Antibody changes against a GRAM domain protein

A tryptophan on a strand, near a nonpolar loop and a run of basic residues, marks the site on this target, a GRAM domain-containing protein from Streptosporangiaceae. The binder is an antibody Fv, with heavy (HC) and light (LC) chains each numbered sequentially. All structures, and all verdicts on whether binding rises, falls or holds, are computed rather than measured.

Target: MDEQELAKIFRDTDLVPAPGESVLHKGVANLWAGPEAVGGRLWLTSRVLVFRSHAVNVQTGVWAWPLEEIVSTAPVNTLGIVPNGLEVVLRNGERVRFVVRKRRAWMQAIQHANG

Starting binder: VH: QVQLQQSGADLVRPGASVKLSCTASGFTVEDSDLHWVKQRPEQGLEWIGRINLDEEETKYAPKFQDKATLTADTSSNTAYLQLSSLTSEDTAVYYCGRVDLPPSWGQGTTLTVSS VL: DIVMTQSQKLMSTSVGDRVSITCKASQIIDKYLAWYQQKPGQSPKPLIYLASTRHTGVPDRFTGSGSGTDFTLTINNVQSDDLADYFCLQTHQLPLTFGAGTKLELK

Predicted structure:
């Protein structure tokens, strides 16, 4: 049931599940938070992109980006030629970078959710 | 831990084909960018190609385009390097490797082509 | 293809010395340069990535520096265990290309 999963995803945030909100995509990811890569999980809902760090990371937390703030996504290689990076471009010009599995599927999911 | 285990040494005759294996543990070949490298004492290290199942892409150095075939089997978590029409120039140690973080290189497979 | 040149093929040193091994790229590769150590009969061991970042477990006497085209691996306080071949690898673009290596030996 998406309602129970959404409650867990939004735990310790100001977000409350909306009627009809669903989880569209999810997976293990790393977030590049400044000089550090933070391991965790990434969820895309019909309203928001949410990253939660694993409890064992030095840097812990929950990050959320409403879909309305997301302008686009692009592939970004890590370490030069390694094709596993996903960049999310926000309306304010900020760029958020993740390492994800199957980055093309993530890009398509985000595009469709905004469409 | 991230590890790559390669098949044992092989002795083959000129004109034959051989298939060298590289089995991953601690990660899946489906999610990885796996590279193959040839090493001969006098010529050093030469990049053969890479296989990336996530990007649905296999690339080869021009020198190896007609010599090497890279495949992978996700059910056994194993990548393969097939070398065809073997000659004495194919006598070498072959490594499979991951240049991501953490990096991992197999122990190498010694191939000897001798009449 | 990007040619990686290690101009020194062999360097003689003594335990306790400081050595610098150089690697030059034929075109700008930014910071996408790795250093590897290889001992006879063994697979290459990763030391440095992104020009200057040490891999886990690599002693801090190994330092990498440089960007663009000119790169240096510096070994401080050389130990007998450091006697090996050292290769650079560019990861800026395919095909991946390696330096020919620098062998470090005792005087």
């Amino acid at each position: 049931m998406d309602e129970q999963e959404l409650a867990k995803i939004f735990r310790d945030t100001d977000l409350v599940p909306a009627p009809g909100e669903s989880v569209l995509h999810k997976g293990v990811a790393n977030l590049w938070a400044g000089p550090e890569a933070v391991g965790g999980r990434l969820w895309l809902t019909s309203r928001v992109l949410v990253f939660r760090s694993h409890a064992v990371n030095v840097q812990t937390g929950v990050w959320a980006w409403p879909l309305e703030e997301i302008v686009s996504t692009a592939p970004v290689n890590t370490l030069g030629i390694v094709p596993n990076g996903l960049e999310v471009v926000l309306r304010n010009g900020e760029r958020v970078r993740f390492v994800v599995r199957k980055r093309r599927a993530w890009m398509q999911a985000i595009q469709h959710a905004n469409g | 831990q991230v590890q790559l285990q390669q098949s044992g040494a092989d002795l083959v005759r000129p004109g034959a084909s051989v298939k060298l294996s590289c089995t991953a543990s601690g990660f899946t070949v489906e999610d990885s960018d796996l590279h193959w490298v040839k090493q001969r004492p006098e010529q050093g290290l030469e990049w053969i190609g890479r296989i990336n199942l996530d990007e649905e892409e296999t690339k080869y150095a021009p020198k190896f385009q007609d010599k090497a075939t890279l495949t992978a089997d996700t059910s056994s978590n194993t990548a393969y390097l097939q070398l065809s029409s073997l000659t004495s120039e194919d006598t070498a140690v072959y490594y499979c490797g991951r240049v991501d973080l953490p990096p991992s290189w197999g122990q190498g497979t010694t191939l000897t082509v001798s009449s | 293809d990007i040619v990686m040149t290690q101009s020194q093929k062999l360097m003689s040193t003594s335990v306790g010395d400081r050595v610098s091994i150089t690697c030059k790229a034929s075109q700008i590769i930014d910071k996408y340069l790795a250093w590897y150590q290889q001992k006879p009969g063994q697979s290459p061991k990763p030391l440095i990535y992104l020009a200057s970042t040490r891999h886990t477990g690599v002693p801090d006497r190994f330092t990498g520096s440089g960007s663009g085209t000119d790169f240096t691996l510096t070994i401080n306080n050389v130990q007998s265990d450091d006697l090996a071949d050292y290769f650079c690898l560019q990861t800026h673009q395919l095909p991946l290309t390696f330096g020919a290596g620098t062998k470090l030996e005792l005087k």

Each trial is compared with the parent, the best design so far.

1. HC D33Y alters CDR-H1 of the starting binder, which has no reliable pose and so no assignable contacts. Would the modelled complex be more or less stable? Less stable. Trading a small acid for an aromatic ring leaves the pose unresolved, so contacts offer no explanation.

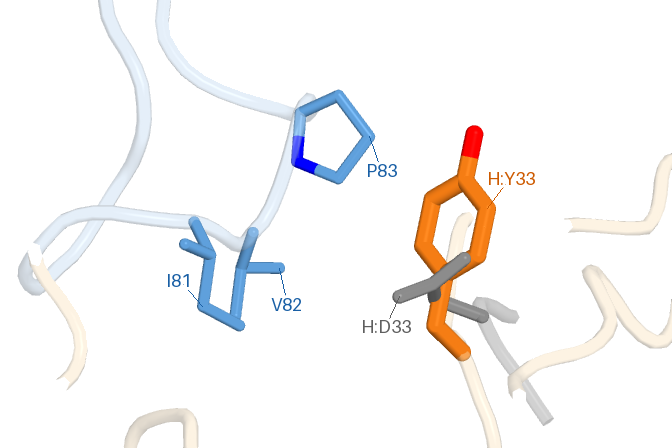
HC D33Y near target I81, V82 and P83, with the old side chain gray, the new one orange and target residues blue. Throughout, dashed lines are the polar contacts of just the one model drawn; the text counts only contacts that most of the models share.

2. What happens to predicted binding with HC D54R+V99A+D100Y, at CDR-H2 and CDR-H3 positions whose partners are unknown? It gets weaker. The variant sheds two acids and gains a base, but without a dependable pose no single change can be blamed.

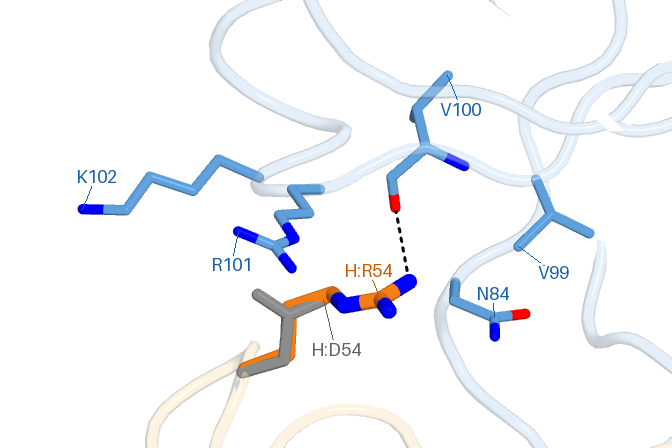
HC D54R near target R101 and K102, with the old binder laid onto the new pose.

3. HC L101R puts a charge in place of a CDR-H3 leucine, also without known contacts. Is the target expected to be held more firmly? No, less firmly. The pose stays uncertain, though the result suggests that leucine suits this position better than arginine.

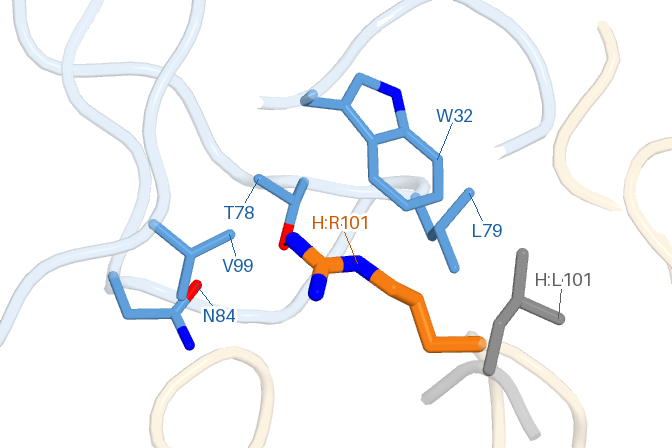
HC L101R near target W32 and L79, with the old binder laid onto the new pose.

4. LC T91M replaces a CDR-L3 threonine whose partners are likewise unknown. Does predicted binding survive intact? Yes, and it improves greatly. A credible pose appears, with LC M91 lying against target L79 and I81 and making a backbone-to-backbone hydrogen bond with I81. The longer, nonpolar side chain probably fits this greasy loop and helps align the backbones. This variant becomes the parent.

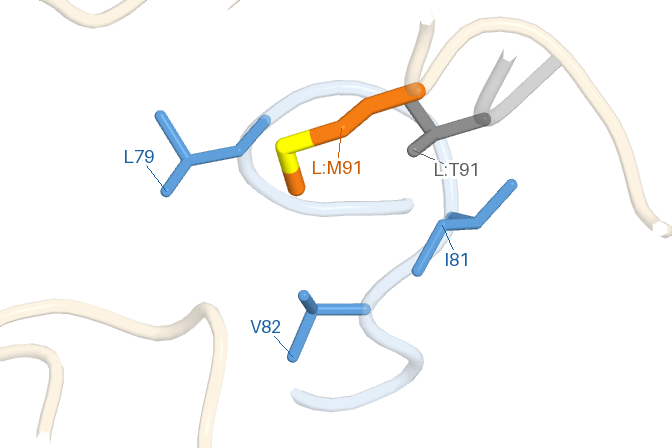
LC T91M beside target L79, I81 and V82.

5. HC N52T+E55H+D100Q alters CDR-H2 and CDR-H3. HC N52 grazes target P83, HC E55 rests on P83 and salt-bridges to R103, and HC D100 meets V82 and hydrogen-bonds to N84. How does computed binding shift, if at all? Sharply downward, and the pose becomes unreliable. Removing two acids near a basic patch is a plausible cause, though the changes cannot be separated.

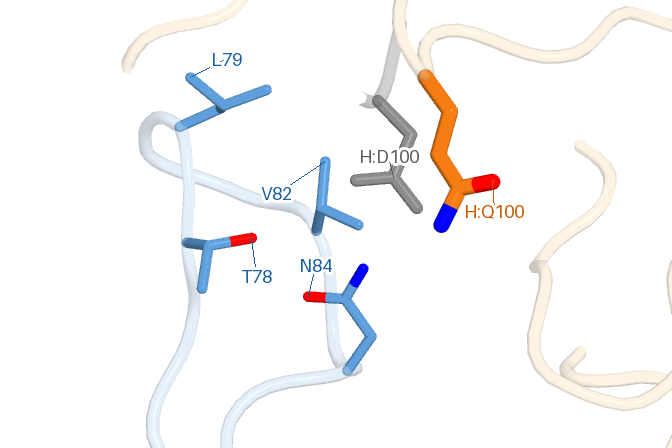
HC D100Q near target L79, V82 and N84.

6. HC D31S+R50L and LC Y32N come together. In CDR-H1, D31 touches target R101 and pairs with K102; in CDR-H2, R50 hydrogen-bonds to the target I81 backbone and leans on P83; in CDR-L1, Y32 covers target L79 and G80. Would the modelled complex be more or less stable? Far less stable, with no trustworthy pose. Leucine cannot donate arginine's hydrogen bond and asparagine lacks tyrosine's broad ring, and either could matter.

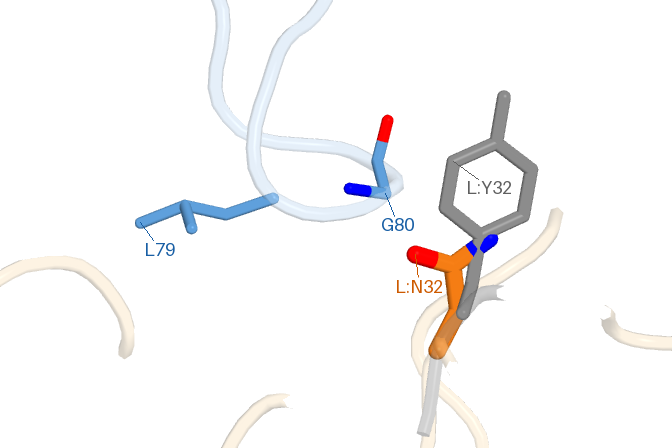
LC Y32N beside target L79 and G80.

7. HC R50Y+D100V replaces the residues that hydrogen-bond to the target I81 backbone and to N84. What happens to predicted binding? It gets much weaker, and the pose is lost. Even beside a nonpolar loop, polar groups need partners, which these replacements may fail to supply.

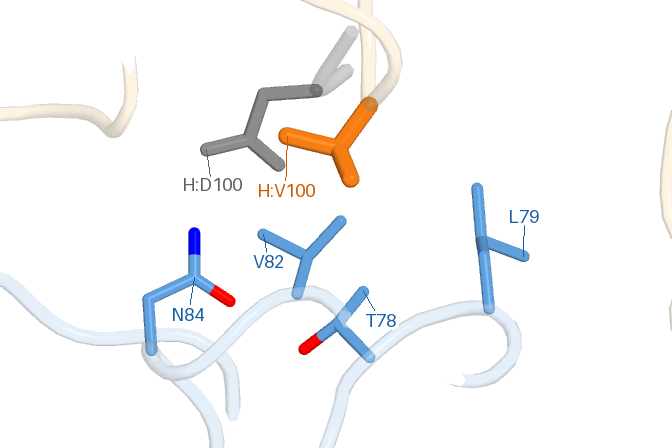
HC D100V near target L79, V82 and N84.

8. HC N52G+E55L+L101I involves the light touch on target P83, the salt bridge to R103, and the leucine nestled against target W32 and L79. Is the target expected to be held more firmly? No, far less firmly, and no clear pose remains. The missing charge may be responsible, or isoleucine's branch near the backbone may fit poorly.

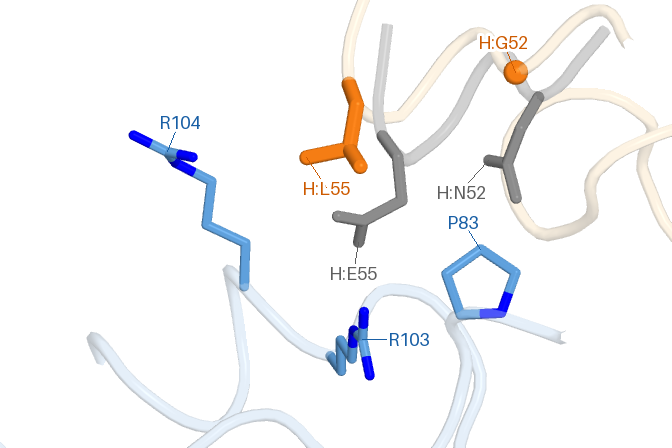
HC E55L+N52G near target P83, R103 and R104, with the variant laid onto the earlier design's pose.

9. LC Y49R replaces a framework tyrosine that sits against target L79. Does predicted binding survive intact? Yes, it is about the same, and the parent is kept. The arginine only brushes target P35 and L79, so close packing by this ring seems dispensable.

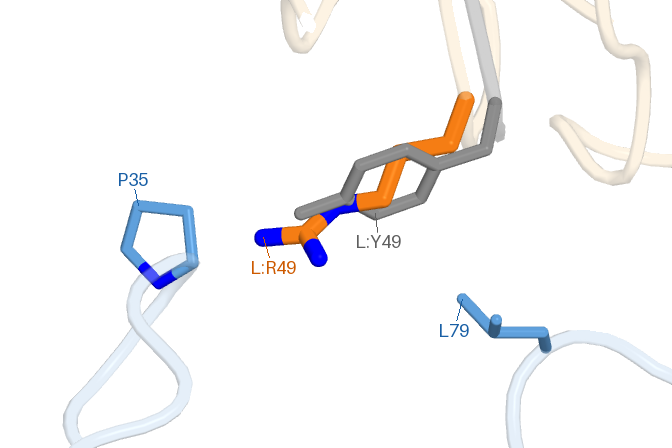
LC Y49R beside target P35 and L79.

10. LC M91G+Q93E alters CDR-L3, where M91 engages target L79 and I81 and Q93 skims I81. How does computed binding shift? Steeply downward, leaving no convincing pose. Glycine can still make backbone hydrogen bonds but has no side chain to pack, which fits the earlier gain from methionine. The new acid may also contribute.

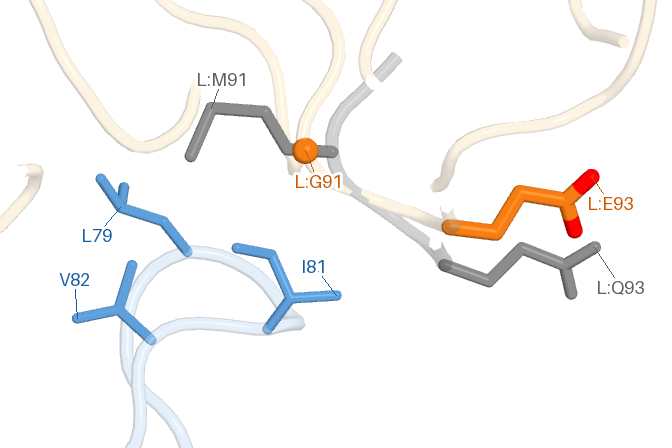
LC M91G+Q93E near target L79, I81 and V82.

11. LC Y32F+M91D changes two residues that share target L79, one also touching G80 and the other I81. Would the modelled complex be more or less stable? Much less stable, with the pose again uncertain. Phenylalanine keeps the ring, so the likelier culprit is aspartate's charge against nonpolar side chains, although neither change is tested alone.

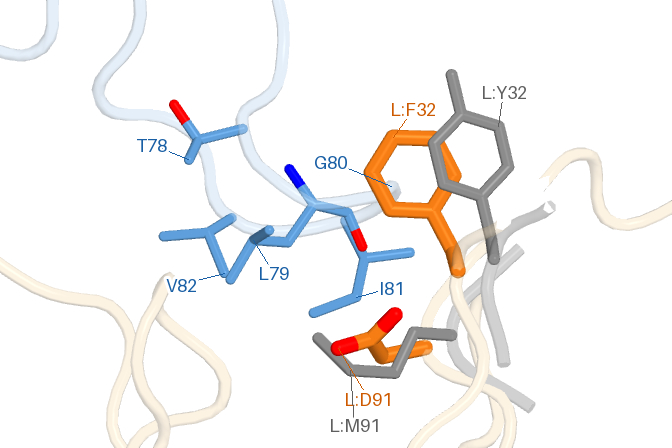
LC M91D+Y32F near target L79, G80 and I81, with the variant laid onto the earlier design's pose.

12. HC N52R and LC Y49E replace a marginal contact with target P83 and the ring against L79. What happens to predicted binding? It gets far weaker, and no reliable pose is found. Since LC 49 tolerates arginine, loss of the ring is unlikely to be the whole story. An acid may be unwelcome there, or HC R52 may crowd the loop.

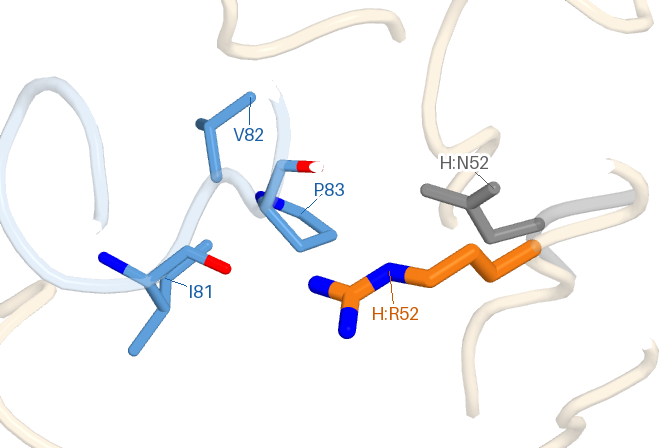
HC N52R near target I81, V82 and P83, with the variant laid onto the earlier design's pose.

13. HC D31G and LC H92K replace the aspartate that meets target R101 and K102 and a CDR-L3 histidine that grazes I81. Is the target expected to be held more firmly? Yes, more firmly. HC G31 only skims target R101, and LC K92 skims G80 and I81. HC D54 gains a salt bridge to target R101, while HC E30 loses its bridge to K102, HC E55 its bridge to R103, and HC D33 its packing on P83. These contacts do not readily explain the gain. Both changes pass into the new parent.

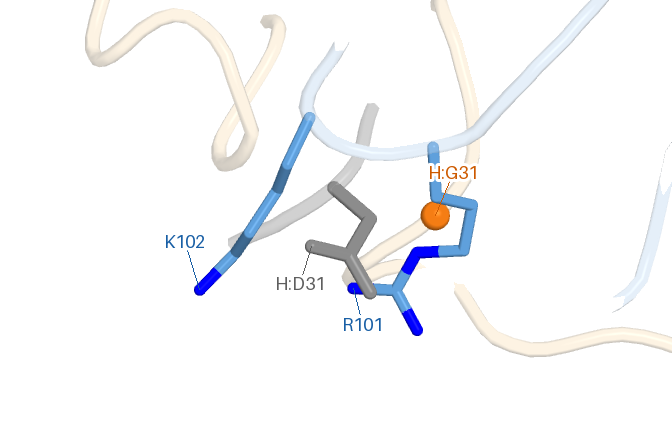
HC D31G beside target R101 and K102.

14. LC T53Y+Q93T+L96I alters CDR-L2, where T53 just reaches target P35, and CDR-L3, where Q93 grazes target I81 and L96 presses on it. Does predicted binding survive intact? Yes, and it improves. LC Y53 now packs against target P35, while LC T93 and I96 touch I81 only lightly. HC E55 regains target R103 and HC V99 settles on V82, though HC D100 loses its hydrogen bond to N84. An aromatic ring on proline is a plausible benefit, but the credit belongs to the set, which is carried forward.

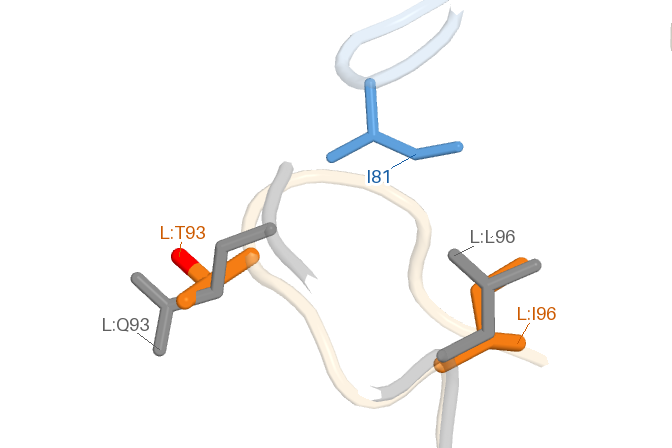
LC L96I+Q93T beside target I81.

15. HC G31D+L34M+D100S changes the glycine skimming target R101, a CDR-H1 leucine with no steady target contact, and the aspartate now grazing target L79 and N84. How does computed binding shift? Downward. HC D31 packs and salt-bridges with target R101, HC M34 makes no lasting contact, and HC S100 brushes target L79, V82 and N84. Meanwhile HC D54 loses its bridge to R101, and packing is lost between HC V99 and target V82 and between LC M91 and target L79. The restored acid may simply take over another's partner while the nonpolar contacts loosen.

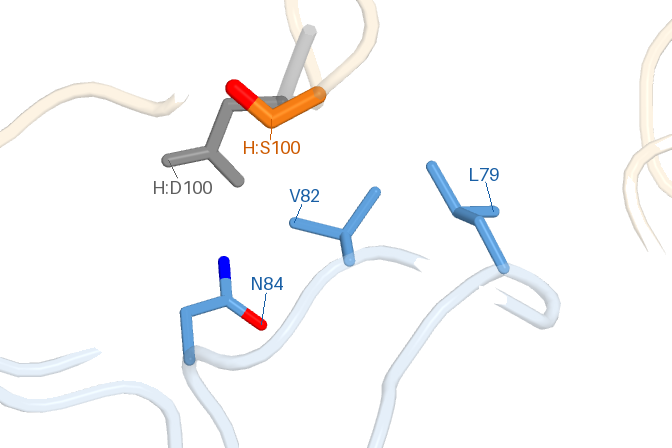
HC D100S near target L79, V82 and N84.

The best design comes from trial 14 and carries HC D31G and LC T53Y+T91M+H92K+Q93T+L96I. It is predicted to bind far better than the start, with moderate confidence in its interface.

Final binder: VH: QVQLQQSGADLVRPGASVKLSCTASGFTVEGSDLHWVKQRPEQGLEWIGRINLDEEETKYAPKFQDKATLTADTSSNTAYLQLSSLTSEDTAVYYCGRVDLPPSWGQGTTLTVSS VL: DIVMTQSQKLMSTSVGDRVSITCKASQIIDKYLAWYQQKPGQSPKPLIYLASYRHTGVPDRFTGSGSGTDFTLTINNVQSDDLADYFCLQMKTLPITFGAGTKLELK

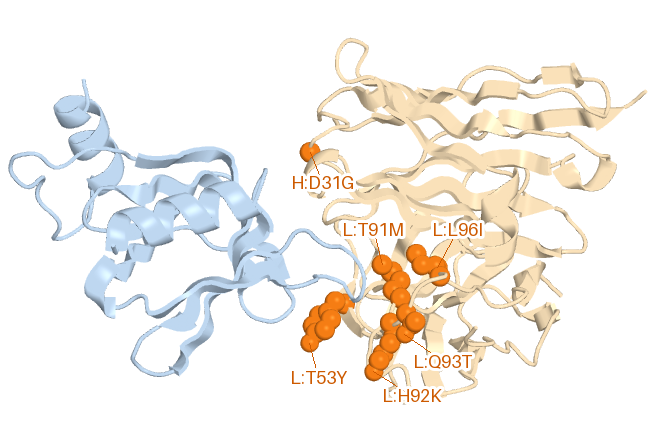
The final complex, with the target pale blue, the binder pale orange and side chains that differ from the start as orange spheres.

The predictions favor a binder that surrounds the target's L79 to P83 loop with nonpolar side chains and satisfies the I81 backbone. Methionine at LC 91 has the clearest support, as the only change that improves predicted binding when tried alone. LC Y32, L50 and L94 add packing on this loop, HC D33 and V99 meet target V82, and HC R50 hydrogen-bonds to the I81 backbone.

Beside the loop, the models favor leucine at HC 101, against target W32, A37 and L79 with a backbone hydrogen bond to N30, and tyrosine at LC 53 on target P35. LC Y49 hydrogen-bonds to the P35 backbone, though it tolerates arginine in an earlier parent. Acids at HC 54 and 55 pair with target R101 and with R103 and R104, respectively, but an extra acid at HC 31 shows no advantage.

The predictions argue against tyrosine at HC 33, arginine at HC 101, and small or charged residues at LC 91. Replacing HC R50, N52, E55 or D100 also looks risky, although those changes are only tried in combination.